Biochemist: The target is a GCN5 family acetyltransferase from the Burkholderia cepacia complex, and the binder is an antibody Fv, numbered sequentially along each chain.

Target: MHFRSAVVSDLASIEELLRINGLPTEGVAEHMTNFVVAEELSAVVGCGGIEYYDNFALIRSVAVAEHARGSGLGKSIVSHLLTACRAHAVQSVCLLTTTAEEYFAGLGFVRVARHEVPPSLLASSQFQGVCPGSATAMLMAL

Starting design: VH: EVQLVQSGAEVKKPGESLRISCKGSGYNFAKSYTSWVRQMPGKGLEWMGRIYPDESDINYSPSFQGHVTLSADKSISTAYLQWSSLKASDTAIYYCARRIPGRPTGLDSWGQGTLVTVSS VL: DIQMTQSPSSLSASVGDRVTITCRASQSIGAWLNWYQQKPGKAPKLLIYAARYLQSGVPSRFSGRLSGTDFTLTISSLQPEDFATYYCQQFYPKTGTFGQGTKVEIK

This is the structural model for those sequences.
């Protein structure tokens, strides 16, 4: 398993992985420089991305191919993203989830009320209708 | 300038009711948390609970649930801490303090404290 | 409930000393911890939020660190105005749990 920064040629693979996982693809191209991919035998089997807004970050588009699930790959992807956030002097990291609240709670994220979302993150398309209004906001202090 | 101004000291008897107040100014009171913190004579700080007025969102510490009531009046930017029946063990200084939602901050502005003395 | 164990309960130090105060959480709380200073007869004052960030107006001699469930407040060179009681506070997911305090007294 090899982790690396995404490059432009990864876009199609990342978008396909997201579609298979039922996740939005809007905004991926705009934020490609802040995506990580996990490769297995030259195939993209996992991804995750970051959007930076001031001292805050939104983790988005964390996905793992079905055959690679259960091996801790998702945790490894999130760990790489958090390391990048710390290097970027991010004070707190947010994400939105509909189905994986317990999974992210196990990684150290805490469910928060909507008004706890850093206001600068509201510029993300994820908060402007791309993610369902029922998505749970989760926050981690760094 | 952010300010939290609390009502004056109170001397009460056991069994009496009491409501003390905390008026916030210089910030969006309705969209900020107001917390209440007790400090018994010679003791440390105890978090009692908090209110987010815009949504009437109230959380109590388990130690204070059922013993006090938090409320707020957004129209006058004022939070309240209330007892229906005071006990001598309620003798303490009570602080209100603000937290801004949307970042991992703490209680960054405090009222001056209200001394409540409960004795027969 | 999450318990915060603060140590020492008191210490004596001289101006210019390096002072270290610790808090330990009974379970993982990430960086959800704040530090406060309180002088006699005054309201507490926020010093450090999210374990390591200085609140606006707080001198740089104050610093915070975390390692696992262990949190440290350090005063690199103690000043006369720093003689006070210091409290840690766990904030999320169990809002409001304070440590018992550490009184820093003049030697």
């Amino acid at each position: 398993m090899h982790f690396r920064s995404a490059v432009v040629s990864d876009l199609a693979s990342i978008e396909e992985l997201l579609r298979i996982n039922g996740l939005p693809t809007e905004g991926v191209a705009e934020h490609m420089t802040n995506f990580v991919v996990a490769e297995e035998l030259s195939a993209v089997v996992g991804c995750g991305g970051i959007e930076y807004y001031d001292n805050f970050a939104l983790i988005r588009s964390v996905a793992v191919a079905e055959h690679a699930r259960g091996s801790g790959l998702g945790k490894s992807i999130v760990s790489h993203l958090l390391t990048a956030c710390r290097a970027h002097a991010v004070q707190s990291v947010c994400l939105l989830t509909t189905t994986a609240e317990e999974y992210f709670a196990g990684l150290g994220f805490v469910r928060v009320a909507r008004h706890e979302v850093p206001p600068s993150l509201l510029a993300s398309s994820q908060f402007q209708g791309v993610c369902p209004g029922s998505a749970t906001a989760m926050l981690m202090a760094l | 300038e952010v300010q939290l101004v609390q009502s004056g000291a109170e001397v009460k008897k056991p069994g009496e009711s009491l409501r003390i107040s905390c008026k916030g100014s210089g910030y969006n009171f309705a969209k900020s948390y107001t917390s209440w913190v007790r400090q018994m004579p010679g003791k440390g700080l105890e978090w009692m609970g908090r209110i987010y007025p815009d949504e009437s969102d109230i959380n109590y510490s388990p130690s204070f649930q059922g013993h006090v009531t938090l409320s707020a009046d957004k129209s006058i930017s004022t939070a309240y801490l209330q007892w229906s029946s005071l006990k001598a063990s309620d003798t303490a200084i009570y602080y209100c303090a603000r937290r801004i939602p949307g970042r991992p901050t703490g209680l960054d502005s405090w009222g001056q404290g209200t001394l409540v003395t409960v004795s027969s | 409930d999450i318990q915060m164990t603060q140590s020492p309960s008191s210490l004596s130090a001289s101006v210019g000393d390096r002072v270290t105060i610790t808090c330990r959480a009974s379970q993982s709380i990430g960086a959800w911890l704040n530090w406060y200073q309180q002088k006699p007869g005054k309201a507490p004052k926020l010093l450090i939020y999210a374990a390591r960030y200085l609140q606006s107006g707080v001198p740089s001699r104050f610093s915070g660190r975390l390692s696992g469930t262990d949190f440290t407040l350090t005063i690199s060179s103690l000043q006369p105005e720093d003689f006070a009681t210091y409290y840690c506070q766990q904030f999320y997911p169990k809002t409001g749990t304070f440590g018992q305090g550490t009184k820093v007294e003049i030697k």

How does the antibody sit?

Structural biologist: Every structure and binding outcome here is a computed prediction, not an assay result. Heavy-chain Y33, Y52, E55 and P101 surround target H115. Neighboring target E116 forms a salt bridge with heavy-chain R99 and hydrogen bonds with heavy-chain Y33, the heavy-chain G102 backbone and light-chain Y92. Heavy-chain R103 and P104 reach target F56, Q91 and S92. Light-chain A31 and W32 cover the target's L139–A141 strand, while light-chain R52 and Y53 hydrogen-bond to the backbone of target L142.

Biochemist: The first round combines heavy-chain Y52F with light-chain G30N+Y92I. What happens?

Structural biologist: The set is predicted to boost binding and becomes the running best. In light-chain CDR-L1, N30 supplies a side chain where glycine had none, hydrogen-bonding to the target G108 backbone and resting against M140. Light-chain A31 gains a backbone-to-backbone bond with target A141. Light-chain I92 trades the bond to target E116 for nonpolar contact with V110, and light-chain P93 now meets target V112. Heavy-chain F52 still lies against target H115. The broader light-chain footprint plausibly helps, though no mutation is isolated.

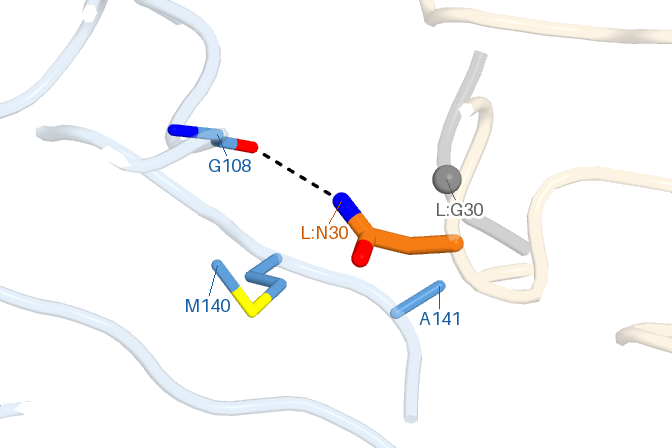
Light-chain G30N near target G108, M140 and A141, with the old side chain gray, the new one orange and target residues blue. Dashes in these pictures mark polar contacts in a single prediction; only those that persist from model to model count as bonds in the text.

Biochemist: What about heavy-chain E55M+R99S with light-chain N30G?

Structural biologist: That is a far poorer predicted binder, with no reliable pose. Methionine cannot replace heavy-chain E55's hydrogen bond to target H115, serine lacks the charge that paired with target E116, and glycine removes the amide that reached target G108. Any of these could matter.

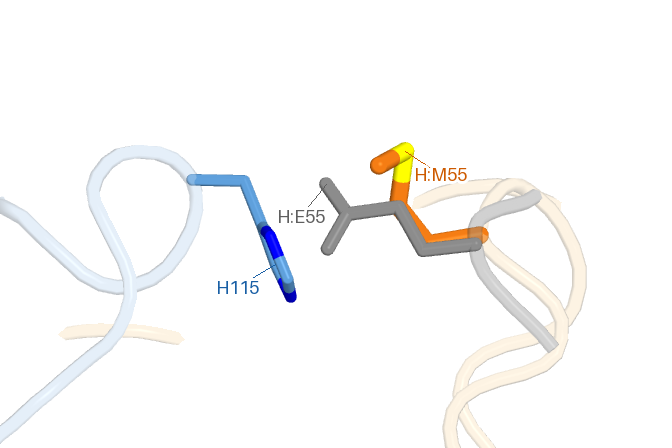
Heavy-chain E55M beside target H115.

Biochemist: And heavy-chain Y33I+F52S+G102Y?

Structural biologist: The calculation strongly disfavors it and cannot place the antibody with confidence. The aromatic rings flanking target H115 are gone, and a bulky residue replaces the CDR-H3 glycine whose backbone bonded to target E116. I suspect this undoes the fit around that pair.

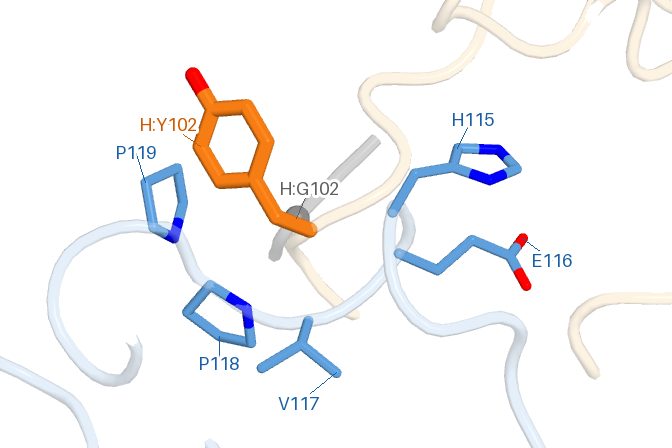
Heavy-chain G102Y alongside target H115 through P119.

Biochemist: How does heavy-chain R99Y+P104L, in CDR-H3, fare?

Structural biologist: It outperforms in silico and is carried forward. Heavy-chain Y99 only grazes target E116, but heavy-chain R50 takes over the salt bridge, so the carboxylate keeps a positive partner. Heavy-chain Y33 loses its bond to E116, while heavy-chain G102 now bonds to that residue's backbone. Heavy-chain L104 keeps proline's contacts with target S92 and A141 but not Q91, and heavy-chain R103 leaves target F56. These exchanges don't clearly explain the gain.

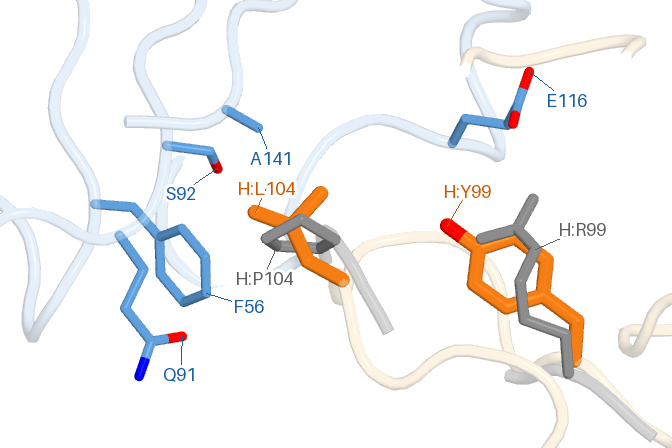
Heavy-chain P104L and R99Y with target F56, Q91, S92, E116 and A141.

Biochemist: Next comes heavy-chain E55R with light-chain R52F.

Structural biologist: Predicted binding diminishes sharply, and the pose becomes uncertain. The charge beside target H115 is reversed, and phenylalanine has no side-chain donor to replace light-chain R52's bond to the target L142 backbone.

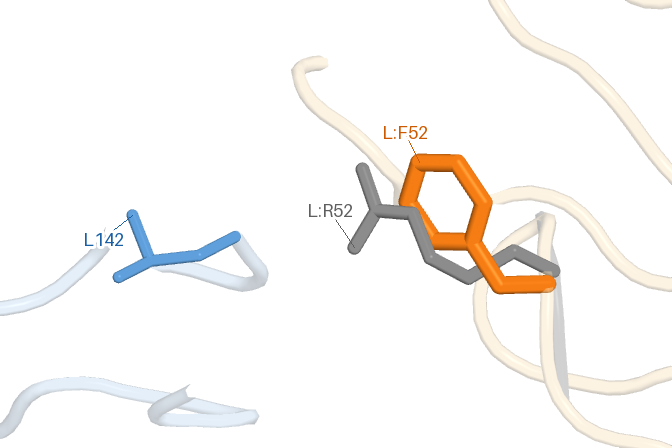
Light-chain R52F near target L142, with the variant laid onto the earlier design's pose.

Biochemist: What of heavy-chain P101L with light-chain R52P+P93A?

Structural biologist: It underperforms badly in silico, giving no dependable placement. The outgoing heavy-chain proline touched target H115 and E116, and the light-chain one touched V110 and V112. The arginine reaching target L142 goes too. Removing or adding prolines could also reshape these loops.

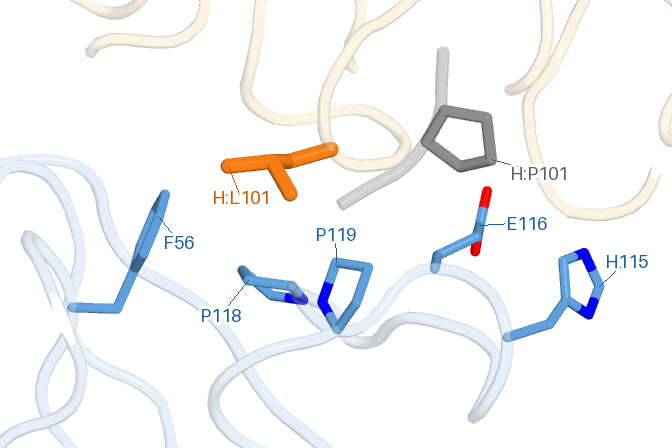
Heavy-chain P101L with target F56, H115, E116, P118 and P119.

Biochemist: And heavy-chain Y33S+L104I with the light-chain framework mutation Y49R?

Structural biologist: The calculation heavily disfavors these and settles on no convincing pose. Serine is too small to cover target H115 and E116 as tyrosine did, and isoleucine branches differently from the leucine against target S92 and A141. Light-chain Y49 only brushed target Q91, so arginine's role is hard to judge.

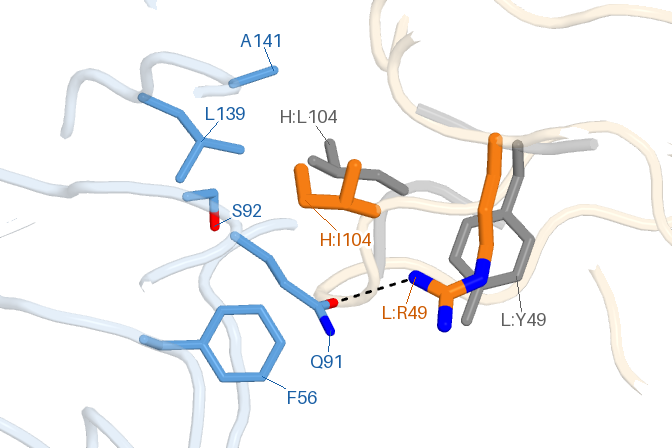
Heavy-chain L104I and light-chain Y49R with target F56, Q91, S92, L139 and A141.

Biochemist: How about heavy-chain Y33N+E55S with light-chain P93V?

Structural biologist: This is a much poorer predicted binder, without a trustworthy pose. Asparagine and serine can hydrogen-bond, but may be too short to reach target H115. Valine keeps a nonpolar group for target V110 and V112, though without proline's rigidity.

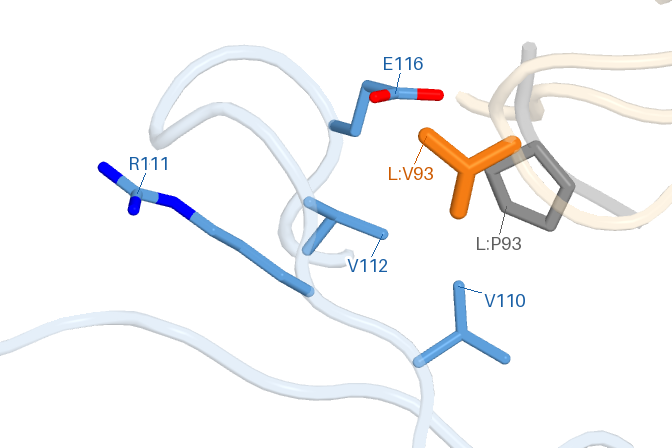
Light-chain P93V near target V110, R111, V112 and E116, with the variant laid onto the earlier design's pose.

Biochemist: Then heavy-chain F52L+L104H with light-chain W32Y?

Structural biologist: Together they are predicted to diminish binding greatly, leaving the placement unresolved. Leucine offers target H115 no flat ring, histidine brings polarity where leucine met target A141, and tyrosine has less surface than tryptophan for target L139 and A141.

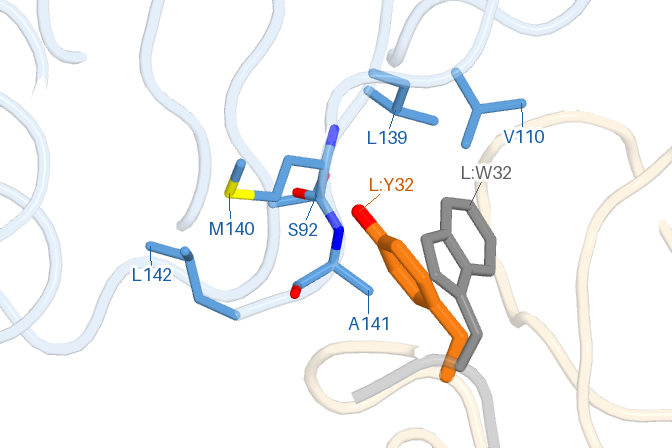
Light-chain W32Y near target S92, V110 and L139 through L142, with the variant laid onto the earlier design's pose.

Biochemist: What does heavy-chain Y33P+G102A with light-chain Y53I do?

Structural biologist: It falls far short of the running best in silico, and no firm pose emerges. Proline removes the ring and hydroxyl that engaged target H115, and isoleucine replaces the ring against target Q91. Even alanine might restrict the backbone that bonded to target E116.

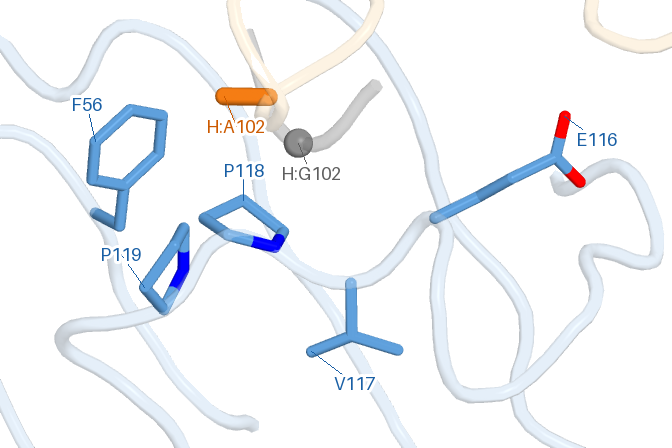
Heavy-chain G102A with target F56 and E116 through P119.

Biochemist: And heavy-chain F52H+G102L with light-chain W32F+P93R?

Structural biologist: That set is strongly disfavored by the calculation, again without a credible pose. The ring beside target H115 turns polar, the one over target L139 shrinks, and the glycine near target E116 gains bulk. Arginine also seems a poor match for target V110 and V112.

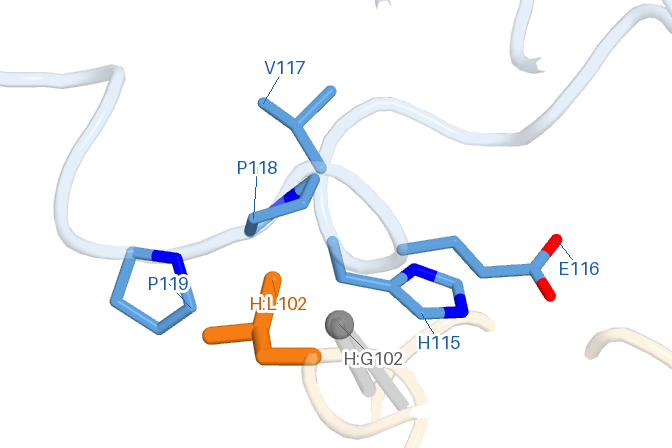
Heavy-chain G102L near target H115 through P119, with the variant laid onto the earlier design's pose.

Biochemist: What about heavy-chain P101A+R103Q with light-chain Y53R+K94G?

Structural biologist: This is a better predicted binder and takes over as the running best. In CDR-L2, light-chain R53 keeps tyrosine's contact with target Q91 and adds a bond to the A89 backbone, a natural job for a long hydrogen-bond donor. Heavy-chain A101 still touches target H115 but not E116, and heavy-chain G102 loses its bond there. Heavy-chain D57 now bonds to target H115, while heavy-chain L104 meets target F56 and bonds through its backbone to Q91. Heavy-chain Q103 only skims the target and light-chain G94 makes no lasting contact, so any benefit from them is probably indirect. The credit can't be divided.

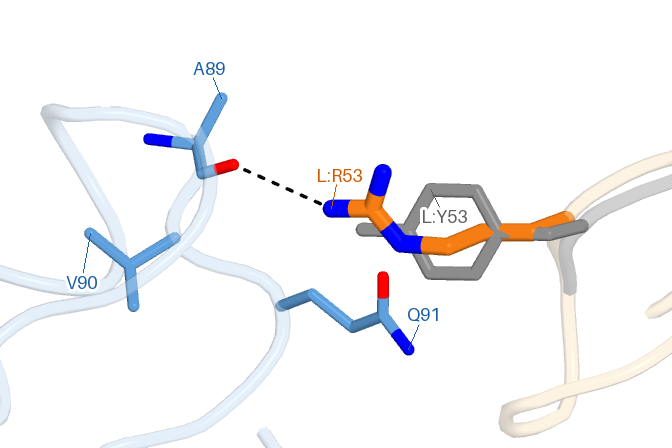
Light-chain Y53R with target A89, V90 and Q91.

Biochemist: How does heavy-chain Y33W with light-chain R52A compare?

Structural biologist: It underperforms in silico. Tryptophan still lies against target H115, but hydrogen-bonds to E116 instead, and heavy-chain A101 loses touch with H115. Alanine cannot reach the target L142 backbone. Either change could account for the drop.

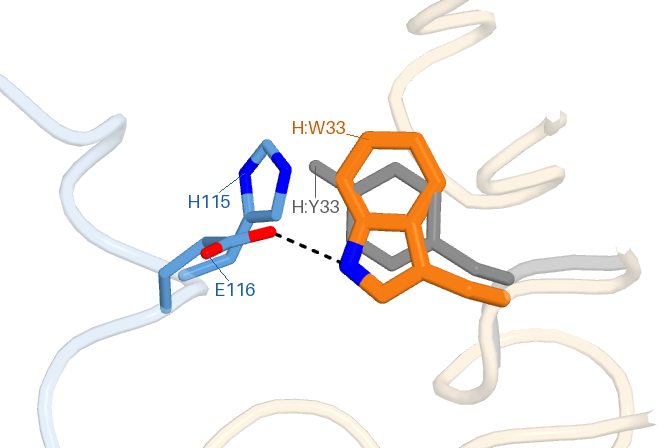
Heavy-chain Y33W with target H115 and E116.

Biochemist: And heavy-chain Y33L+F52W with light-chain R53Q?

Structural biologist: Predicted binding diminishes steeply, with no secure pose. One ring beside target H115 vanishes while the other grows, and glutamine may be too short for arginine's bond to target A89.

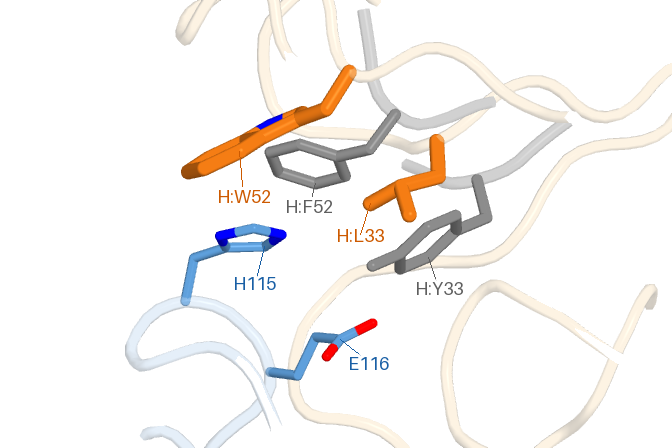
Heavy-chain Y33L and F52W with target H115 and E116.

Biochemist: What comes of heavy-chain D57Y+A101H+G102F?

Structural biologist: It is a far poorer predicted binder, despite new contacts. Y57 lies against target A113 and H115, H101 bonds to the target H115 backbone and touches E116, and F102 meets target P119. Aspartate's unfavorable closeness to target E116 goes, but so does its bond to H115. Heavy-chain L104 loses target F56 and Q91, and light-chain R53 loses its bond to target A89. The added bulk may shift the antibody off those partners.

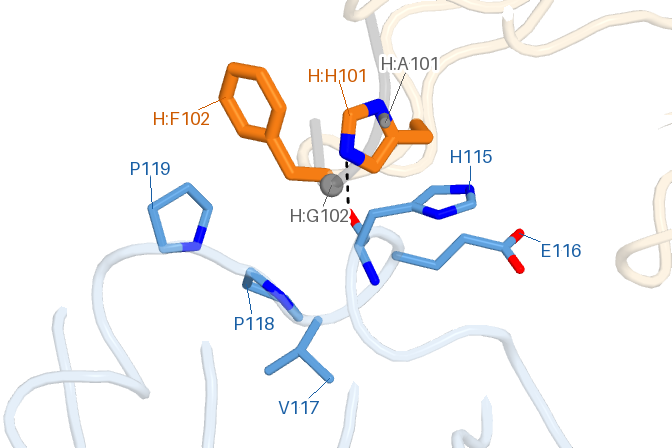
Heavy-chain G102F and A101H along target H115 through P119.

Biochemist: And heavy-chain G102W with light-chain R53L?

Structural biologist: The calculation disfavors the pair. Tryptophan lies on target P118 and P119, which glycine hardly reached. Leucine keeps the contact with target Q91, but its side chain cannot bond to A89. Heavy-chain D57 loses its bond to target H115, and heavy-chain L104 trades target F56 and Q91 for S92. The new packing apparently doesn't repay those losses.

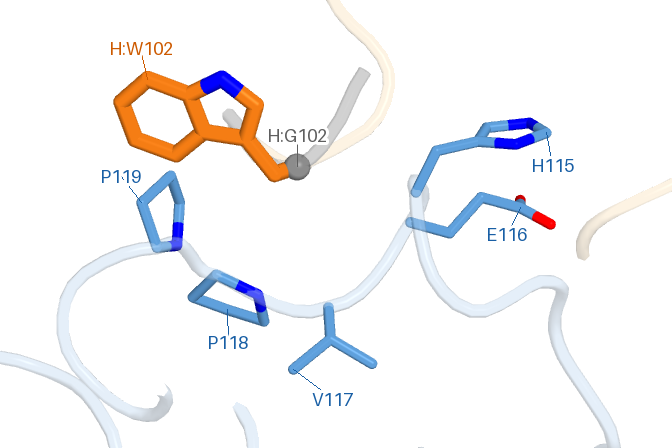
Heavy-chain G102W along target H115 through P119.

Biochemist: What about heavy-chain Y33F+R50Y+F52Y?

Structural biologist: It underperforms by a wide margin in silico, and its pose is in doubt. F33 lacks the hydroxyl that bonded to target H115, and Y50 cannot form the salt bridge with target E116. Y52 restores a starting residue that already lay against H115, so I suspect the other two more.

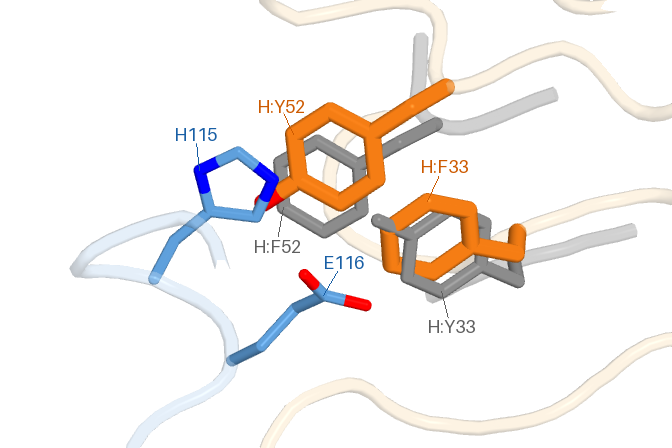
Heavy-chain Y33F and F52Y with target H115 and E116.

Biochemist: Which design comes out best overall?

Structural biologist: The one from round twelve, a far better predicted binder than the start, with a confidently modelled interface. It carries heavy-chain Y52F+R99Y+P101A+R103Q+P104L and light-chain G30N+Y53R+Y92I+K94G.

Final design: VH: EVQLVQSGAEVKKPGESLRISCKGSGYNFAKSYTSWVRQMPGKGLEWMGRIFPDESDINYSPSFQGHVTLSADKSISTAYLQWSSLKASDTAIYYCARYIAGQLTGLDSWGQGTLVTVSS VL: DIQMTQSPSSLSASVGDRVTITCRASQSINAWLNWYQQKPGKAPKLLIYAARRLQSGVPSRFSGRLSGTDFTLTISSLQPEDFATYYCQQFIPGTGTFGQGTKVEIK

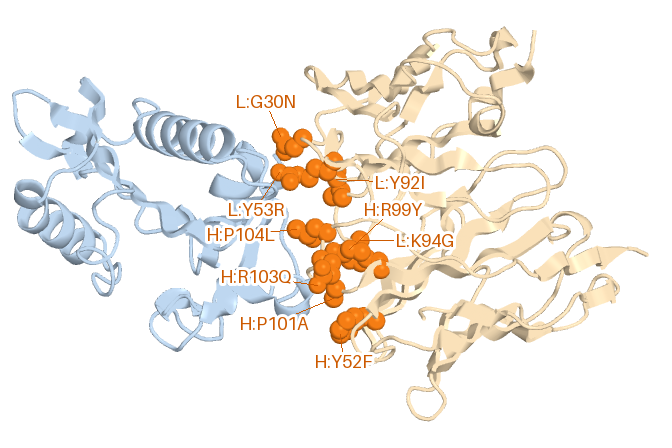
The whole final complex, with the target pale blue, the binder pale orange and side chains that differ from the start as orange spheres.

Biochemist: So what does this target want from a binder?

Structural biologist: The predictions favor enclosing target H115 with aromatic rings and hydrogen-bond partners: heavy-chain Y33 and F52, the acidic E55 and D57, and a small A101. Target E116 suits a positive partner, here heavy-chain R50.

They also favor side-chain donors for the target's exposed backbone, with light-chain N30 reaching G108, R52 reaching L142 and R53 reaching A89. Nonpolar groups fill in between: light-chain W32 over target L139–A141, light-chain I92 and P93 at the target V110 and V112 patch, and heavy-chain L104 against target F56, P118 and L139. Light-chain A31 adds its backbone bond to target A141.

Every variant replacing heavy-chain Y33, E55 or G102, or light-chain W32 or R52, is disfavored, though always alongside other mutations, so none is proven indispensable. On balance, the predictions argue against stripping the rings around target H115, leaving E116 without a countercharge, or adding CDR-H3 bulk at the expense of existing hydrogen bonds.